An antibody Fv against an archaeal Roadblock/LAMTOR2 domain protein

The target is a Roadblock/LAMTOR2 domain-containing protein from Archaea, and the sequence used may be just one domain of it.

Target sequence: MSSRKSTKVALEEILLELEKSDPDIEASALVRRDGLIMAAALPEGIDKTLVAAMTAAVLNIGSRALEELKRGSLKELLVRGENGLICIMRATSDSVLSTIVRSEANIGLVLVEMRKAVQKISQILT

Starting Fv: VH: QVQLQESGPGLVKPSQTLSLTCTVSGGSITSESYYWSWIRQPPGKGLEWIGVITYGGSTLYSPSLKSRVSISWDTSKNQFSLKLSSVTPADTAVYYCARMGKINESRVYDYWGQGTMVTVSS VL: QSALTQPPSVSGTPGQSVTISCAGANNRLRNPNYVSWYQQLPGTAPKLMIYKLSKRPSGIPDRFSGSKSGNTASLTISGLQAEDEADYYCASRAGSYSYVFGTGTKLTVL

Predicted structure:
């Protein structure tokens, strides 16, 4: 009751708690579909603007593919590389949660924790 | 100018809980620029990161200490605290509190307390 | 946590240069361009000497410089002075808000 967190601080704390909940989640960001960062919890040297732009680009391509193949709206997207994954999950109608994940991760558990995080994010943003 | 000062008992018996408090002056521990940490140094040995509390109240601990450590704060007193349970003589060290600031997009410990020696002995 | 590995000790004579290495600064969780260096004089708290690999905070003499080669960051102290005798630690972030200190190097000025 004494002081209230800004929306940015509240979102950042959700991202930090997400990373704490699963050590295989190494970084996270909340990104608008237009490519702007809303909040981030990233290691030093990762370019926030580049992460946001790449997340939006991948999201747009994935969404178009699902639309063309009549598979509905994008819910989540996984990009698996040789040394890890990028997991993208819809948070609101105009934002997504993006995580950088170790290759050894249990993806099912990562997605569970991401769903919890997006529920909290949606409550703050609506 | 920000200053940090550790306080707490200098002698703790084995199996008890070590409890230290860092009092911060000249700045707020809830300022959105800073994180707050405990770091220790056993005699004659190197620095060991214990953990951090963010300006939003989230905590993260060193994996080697995670089961025994708790960092908390009292924002009304502008203090943050360390509790380390089930101590042994191996926990004997100088304990520092420190501020993790941000200089030119780099996070570093820019202000340190003077350190307080804690001895764990019967 | 994996440590940043430093030599246990180095020595030099006044007026010369010494270099302290910090191995393990480049991995998927660490960016070597964000290595920092701390000096710890006997009986005192550490003091930040270098951040962001090679940048000096205000008040730090330019005889302290930082660099990297491959997976190793280095601190070079030129024009060595007796008061430089101290322990030196490299450090880096590990993930979003944890931190790792190197193993430490005792510098002796002969």
């Amino acid at each position: 009751m004494s002081s209230r967190k800004s929306t940015k601080v509240a979102l950042e704390e959700i991202l930090l708690e997400l990373e704490k909940s699963d050590p295989d989640i190494e970084a996270s960001a909340l990104v608008r579909r237009d490519g702007l960062i809303m909040a981030a919890a990233l290691p030093e040297g990762i370019d926030k603007t580049l992460v946001a732009a790449m997340t939006a680009a991948v999201l747009n391509i994935g969404s178009r593919a699902l639309e063309e193949l009549k598979r509905g709206s994008l819910k989540e997207l996984l990009v698996r590389g040789e040394n890890g994954l990028i997991c993208i999950m819809r948070a609101t109608s105009d934002s997504v949660l993006s995580t950088i994940v170790r290759s050894e991760a249990n993806i099912g558990l990562v997605l569970v924790e991401m769903r919890k995080a997006v529920q909290k994010i949606s409550q703050i943003l609506t | 100018q920000v200053q940090l000062q550790e306080s707490g008992p200098g002698l703790v018996k084995p199996s008890q809980t070590l409890s230290l408090t860092c009092t911060v002056s000249g700045g707020s521990i809830t300022s959105e620029s800073y994180y707050w940490s405990w770091i220790r140094q056993p005699p004659g040995k190197g620095l060991e990161w214990i953990g951090v509390i963010t300006y939003g109240g989230s905590t993260l601990y060193s994996p080697s200490l995670k089961s025994r450590v708790s960092i908390s704060w009292d924002t009304s007193k502008n203090q943050f605290s360390l509790k380390l349970s089930s101590v042994t003589p191996a926990d004997t060290a100088v304990y520092y509190c420190a501020r993790m600031g941000k200089i030119n997009e780099s996070r570093v410990y820019d202000y340190w307390g003077q350190g307080t020696m804690v001895t764990v002995s019967s | 946590q994996s440590a940043l590995t430093q030599p246990p000790s180095v020595s030099g004579t006044p007026g010369q240069s010494v270099t302290i290495s910090c191995a393990g600064a480049n991995n998927r969780l660490r960016n070597p361009n964000y290595v920092s260096w701390y000096q710890q004089l006997p009986g005192t708290a550490p003091k930040l000497m270098i951040y962001k690999l090679s940048k000096r905070p205000s008040g730090i003499p330019d005889r302290f410089s930082g660099s990297k080669s491959g997976n190793t960051a280095s601190l070079t102290i030129s024009g060595l002075q007796a008061e430089d005798e101290a322990d030196y630690y490299c450090a880096s972030r590990a993930g979003s808000y944890s931190y790792v200190f190197g193993t430490g190097t005792k510098l002796t000025v002969l």

The site combines a helix running from K8 to K20, the loop just before it, strand residues E26, A27 and A41, and the loop from L42 to G45. It is rich in glutamates, with nonpolar patches at V9, L16 and A41. Binder residues carry the prefix HC (heavy chain) or LC (light chain), and unprefixed residues are the target's. Numbering is sequential along each chain.

All structures and changes in binding here are computed, not measured. Each trial makes replacements in the template, the best design so far.

Trial 1. Carrying HC Y55R + HC S106T + LC R28M + LC Y97K, the binder is predicted to attach much less firmly. No reliable placement emerges, so only the old contacts offer clues. In the template, HC Y55 lies against V9 and hydrogen-bonds to E12, LC R28 forms a salt bridge with E26, LC Y97 rests on L16, and HC S106 grazes E44. Trading two aromatic rings for charged chains while removing a salt bridge could all contribute.

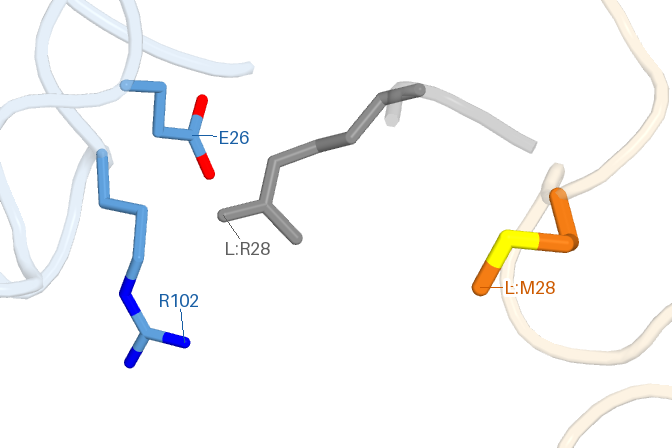
LC R28M overlaid on the template's pose near E26 and R102, with the old side chain gray, the new one orange and target residues blue. Dashes in these pictures mark polar contacts in a single prediction; the discussion ignores those that don't recur across predictions.

Trial 2. Grafting HC E32S + HC L60Y + HC R107Y onto the template greatly loosens its predicted grip. The variant has no dependable pose. HC E32, in CDR-H1, hydrogen-bonds to S6 and covers V9 in the template, and serine may be too short to do so. HC L60 has no steady contact, and HC R107 bonds to E44 through its backbone. Their separate effects are unknown.

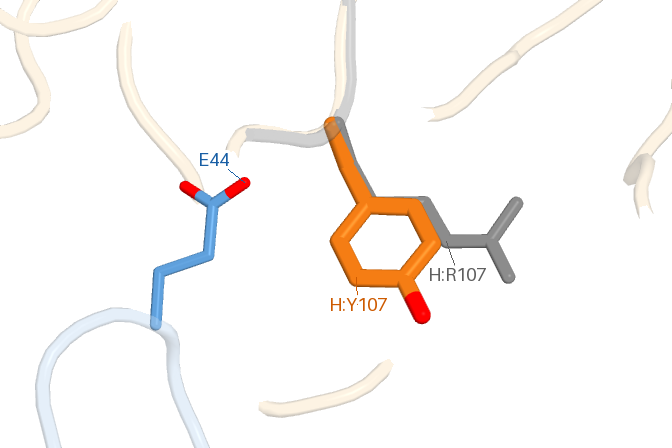
HC R107Y beside E44, overlaid on the template's pose.

Trial 3. With HC M100E + HC G101S + HC R107Y + LC S98T, predicted binding comes out much stronger. HC Y107, in CDR-H3, keeps the backbone hydrogen bond to E44 and now also packs against that residue, plausibly laying its ring along the glutamate's carbon chain. The other replaced positions make no steady contact before or after. LC S96 gains contact with L42, while the HC E32 bond to S6 and the LC R93 salt bridge to E44 disappear. The tyrosine is a tempting explanation, but it was also present in trial 2, so credit belongs to the set. This variant becomes the template.

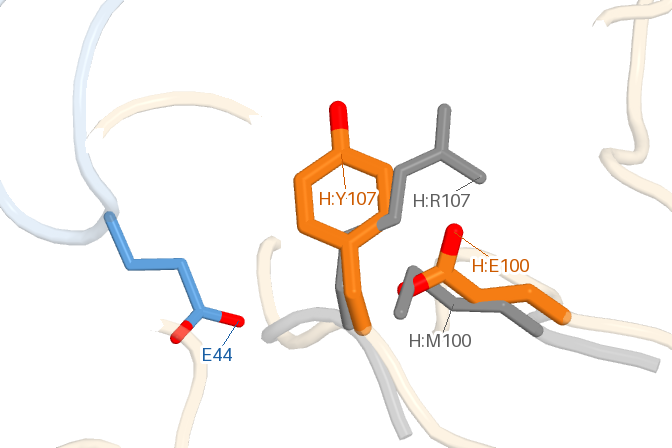
HC R107Y and HC M100E, shown with E44.

Trial 4. HC Y55R + HC G56A + HC T59S + LC Y34D in the binder sharply weakens predicted binding. The complex cannot be placed with confidence. The CDR-H2 replacements disturb the HC Y55 ring on V9, the HC G56 backbone that bonds to K5, and HC T59, which bonds to K20. In CDR-L1, LC Y34D swaps a ring lying on E44 and G45 for a carboxylate that E44 would probably repel.

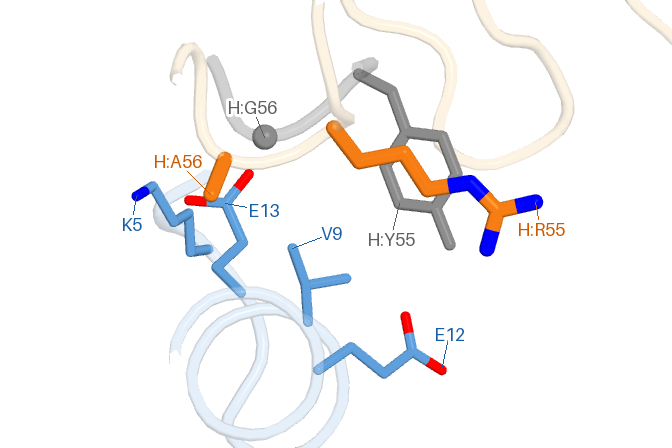
HC Y55R and HC G56A overlaid on the template's pose, with K5, V9, E12 and E13.

Trial 5. The complex bearing HC E32L + HC T54V + HC G57R + LC Y34K is likely far looser than the template's. Its arrangement is uncertain. Valine lacks the hydroxyl with which HC T54 can bond to E13, and arginine may strain the loop where the HC G57 backbone meets that same glutamate. LC Y34K removes the ring over E44 and G45, and HC E32L alters the contact with V9. Extra positive charge is evidently not enough on this acidic surface.

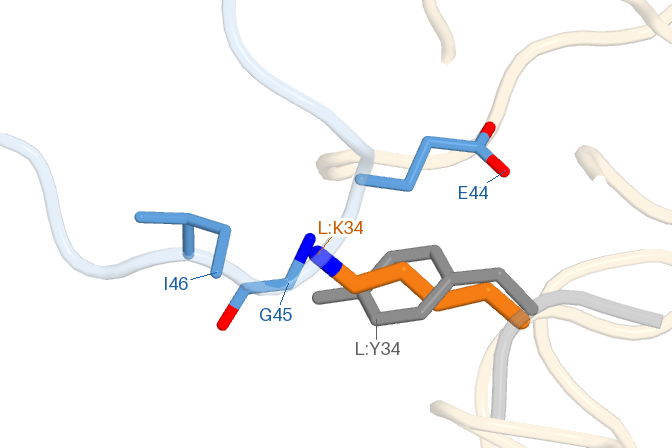
LC Y34K overlaid on the template's pose, with E44, G45 and I46.

Trial 6. Carrying HC S58N + LC L53A + LC S96F, the binder is expected to hold on far less firmly. No convincing pose results. In the template, LC S96 of CDR-L3 nestles against A41 and L42 and hydrogen-bonds to E19 and the backbone of E26 and A41. Phenylalanine is much bulkier and has no hydroxyl, making it a likely culprit. However, HC S58N also alters a residue bonded to E13 and E17. LC L53 has no steady contact.

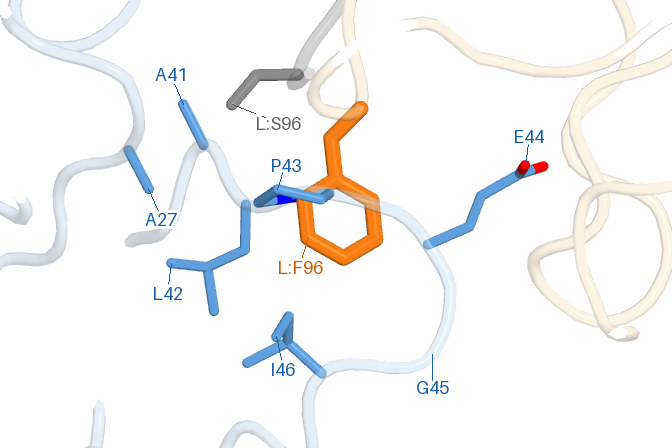
LC S96F overlaid on the template's pose, with A27 and the stretch from A41 to I46.

Trial 7. Grafting LC Y34F alone onto the template markedly loosens its modelled grip. The binder no longer settles into a trustworthy position. Only a hydroxyl is removed, and the tyrosine shows no hydrogen bond to the target, just packing on E44 and G45. The contacts do not explain so large a drop.

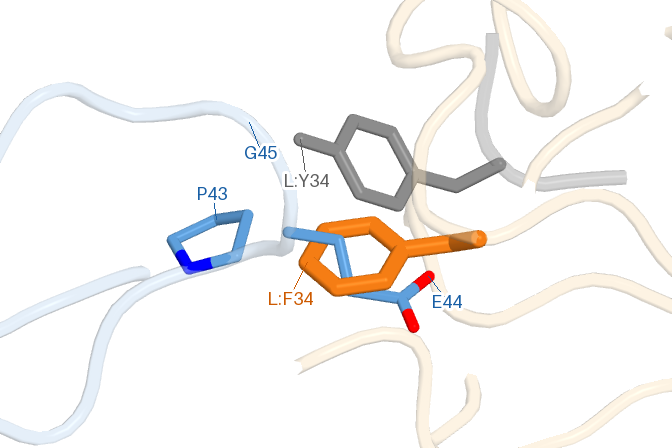
LC Y34F overlaid on the template's pose, with P43, E44 and G45.

Trial 8. With HC K102E + LC P32I + LC Y34F, predicted binding comes out stronger. LC F34 covers E44 and G45 just as tyrosine did. HC K102 sat close to the like-charged K48, and glutamate removes that presumed repulsion without forming a steady contact. LC position 32 stays off the target, though losing proline may relax CDR-L1. Since LC Y34F alone fared badly, one or both companions apparently change its effect or outweigh it. All three replacements enter the template.

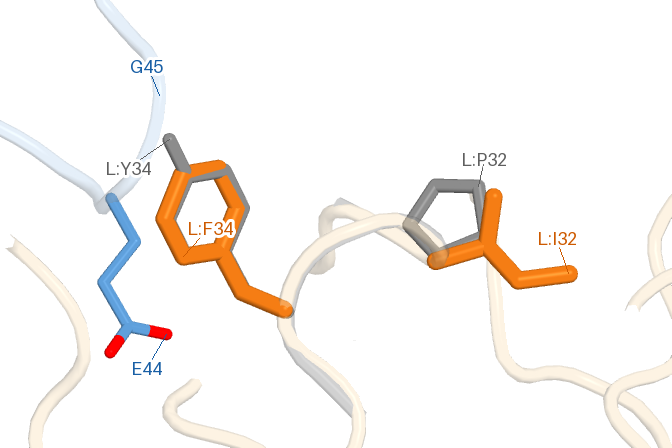
LC Y34F and LC P32I, shown with E44 and G45.

Trial 9. HC T59R + HC Y107T + LC G95I in the binder greatly weakens computed binding. The docking becomes unreliable. HC T59R puts a positive charge where threonine accepted a hydrogen bond from K20, HC Y107T removes the ring on E44, and LC G95I adds branched bulk where glycine skims P43 and E44. Any of these could hurt.

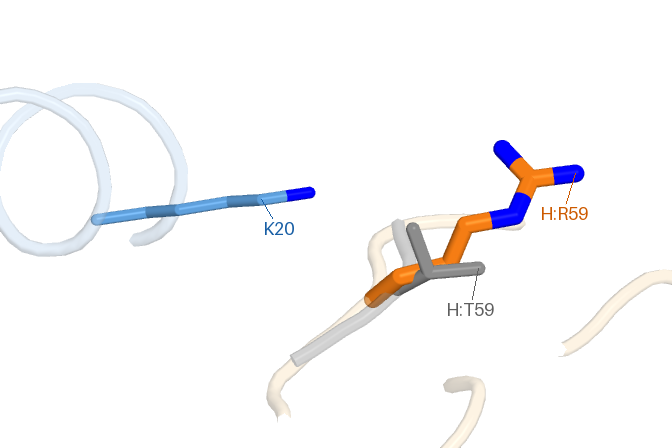
HC T59R beside K20, overlaid on the template's pose.

Trial 10. The complex bearing HC T30S + HC E32S + LC S96F is likely much looser. Here the new contacts can be read. LC F96 presses against L16, A41 and L42 but loses the hydrogen bonds to E19 and the target backbone. HC S32 no longer reaches V9, and HC position 30 loses its faint touch on S3. LC R28 gains contact with R102, while HC L60 leaves L16. The added nonpolar contact seems not to repay these losses.

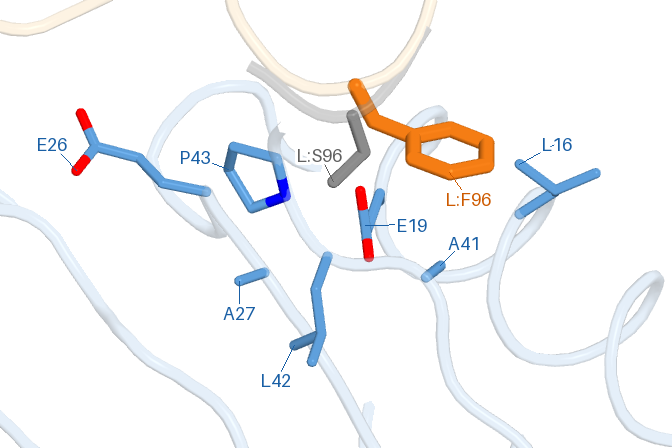
LC S96F among L16, E19, E26, A27, A41, L42 and P43.

Trial 11. Carrying HC Y107K + LC R28K + LC F34K + LC G95M, the binder is predicted to attach much more weakly. Its position is poorly defined. Both rings on the E44 loop become lysines, and methionine may crowd the same loop. LC R28K keeps the charge facing E26 but gives up arginine's broad guanidinium group. The result suggests that shape matters here beyond opposite charge.

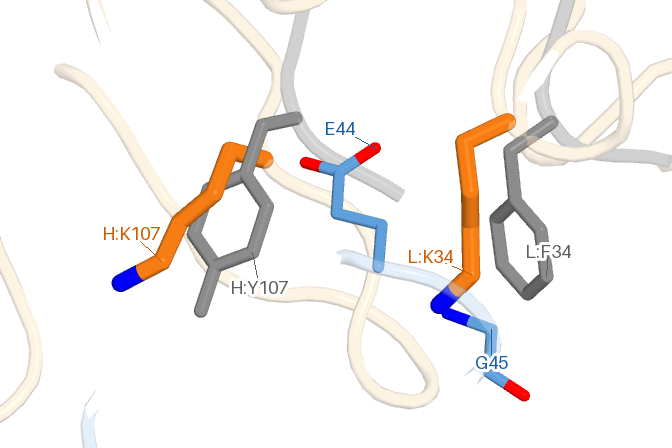
LC F34K and HC Y107K, shown with E44 and G45.

Trial 12. Grafting HC G56N + HC S58G + LC N31P + LC S96A onto the template severely loosens its predicted grip. No pose is credible. Alanine removes the LC S96 hydroxyl, and proline may disrupt the LC N31 bond to the E44 backbone. In CDR-H2, asparagine may reshape the backbone facing K5, and HC S58G removes side-chain bonding to E13 and E17. The replacements cannot be judged separately.

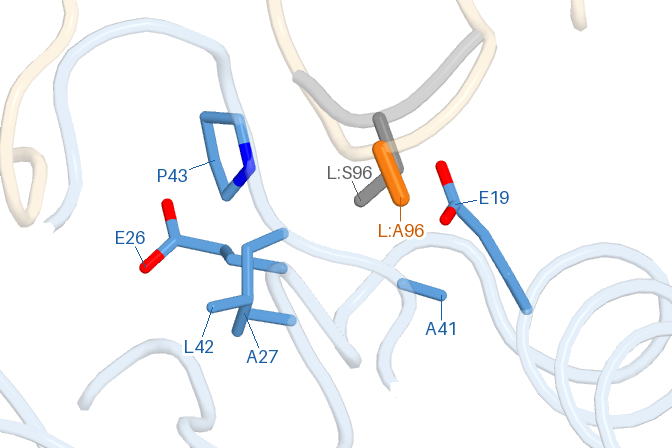
LC S96A with E19, E26, A27, A41, L42 and P43.

Trial 13. With HC S58G alone, predicted binding comes out stronger. Glycine keeps the backbone hydrogen bond to E13 and gives up the side-chain bonds to E13 and E17. Meanwhile LC Y97 gains packing against L16, E19 and A41, and LC S96 leaves L42. The smaller residue may let the Fv seat more closely on the helix, which also suggests that the loss in trial 12 came from the other replacements. This variant becomes the template.

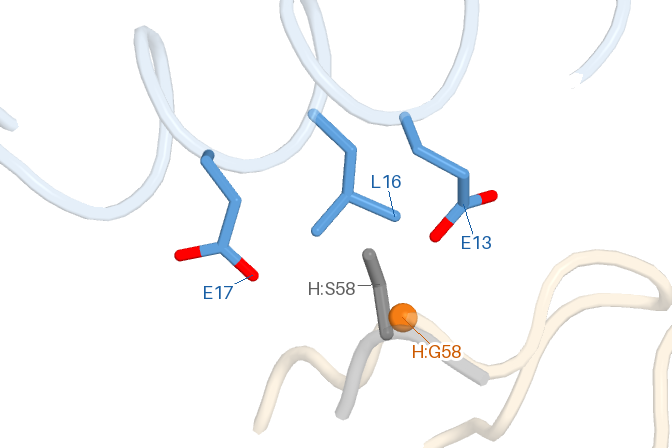
HC S58G with E13, L16 and E17.

Trial 14. HC Y107T + LC G95I + LC S96L in the binder strongly weakens predicted binding. Again the placement is doubtful. The first two replacements, shared with trial 9, remove a ring and add bulk by E44. Leucine cannot supply the side-chain hydrogen bonds of LC S96 and may not fit its niche.

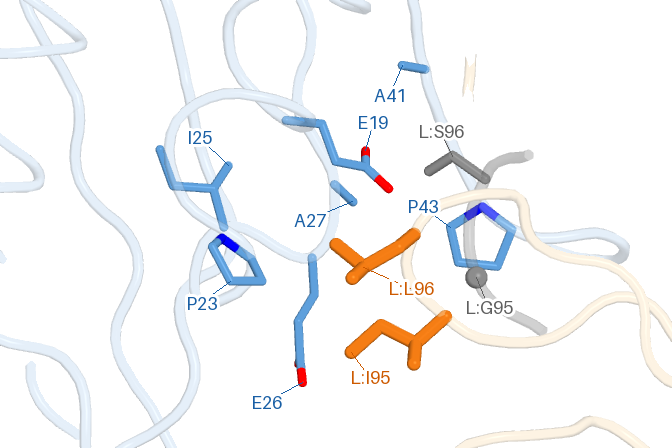
LC S96L and LC G95I overlaid on the template's pose, with E19, E26, A27, A41 and P43 among the residues drawn.

The best design is that of trial 13, carrying HC S58G + HC M100E + HC G101S + HC K102E + HC R107Y + LC P32I + LC Y34F + LC S98T. It is predicted to bind far better than the start, with a confidently modelled interface.

Final Fv: VH: QVQLQESGPGLVKPSQTLSLTCTVSGGSITSESYYWSWIRQPPGKGLEWIGVITYGGGTLYSPSLKSRVSISWDTSKNQFSLKLSSVTPADTAVYYCARESEINESYVYDYWGQGTMVTVSS VL: QSALTQPPSVSGTPGQSVTISCAGANNRLRNINFVSWYQQLPGTAPKLMIYKLSKRPSGIPDRFSGSKSGNTASLTISGLQAEDEADYYCASRAGSYTYVFGTGTKLTVL

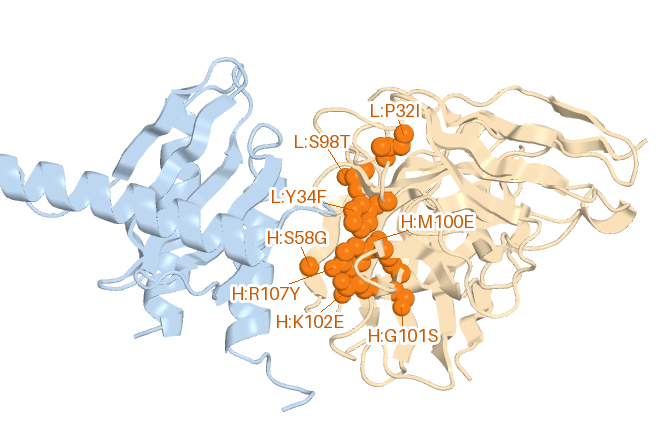
The whole final complex, with the target pale blue, the binder pale orange and side chains that differ from the start as orange spheres.

Along the helix, the predictions favor HC Y55 on V9 and E12, HC E32 reaching V9, and threonines at HC 54 and 59 bonding to E13 and K20. They favor glycines at HC 56 and 58, whose backbones meet K5 and E13, and an aromatic LC Y97 over L16. At the strands, they favor the small hydroxyl-bearing LC S96 and an LC R28 salt bridge to E26. At the E44 loop, they favor rings at HC 107 and LC 34, a polar LC N31 and a compact LC G95, with phenylalanine at LC 34 supported only alongside HC K102E + LC P32I.

The predictions argue against swapping interface rings for charged side chains, enlarging the contact glycines, removing the LC S96 hydroxyl and, more tentatively, keeping a positive charge near K48. Most of these preferences rest on combined replacements, and only HC S58G is a gain isolated to one position.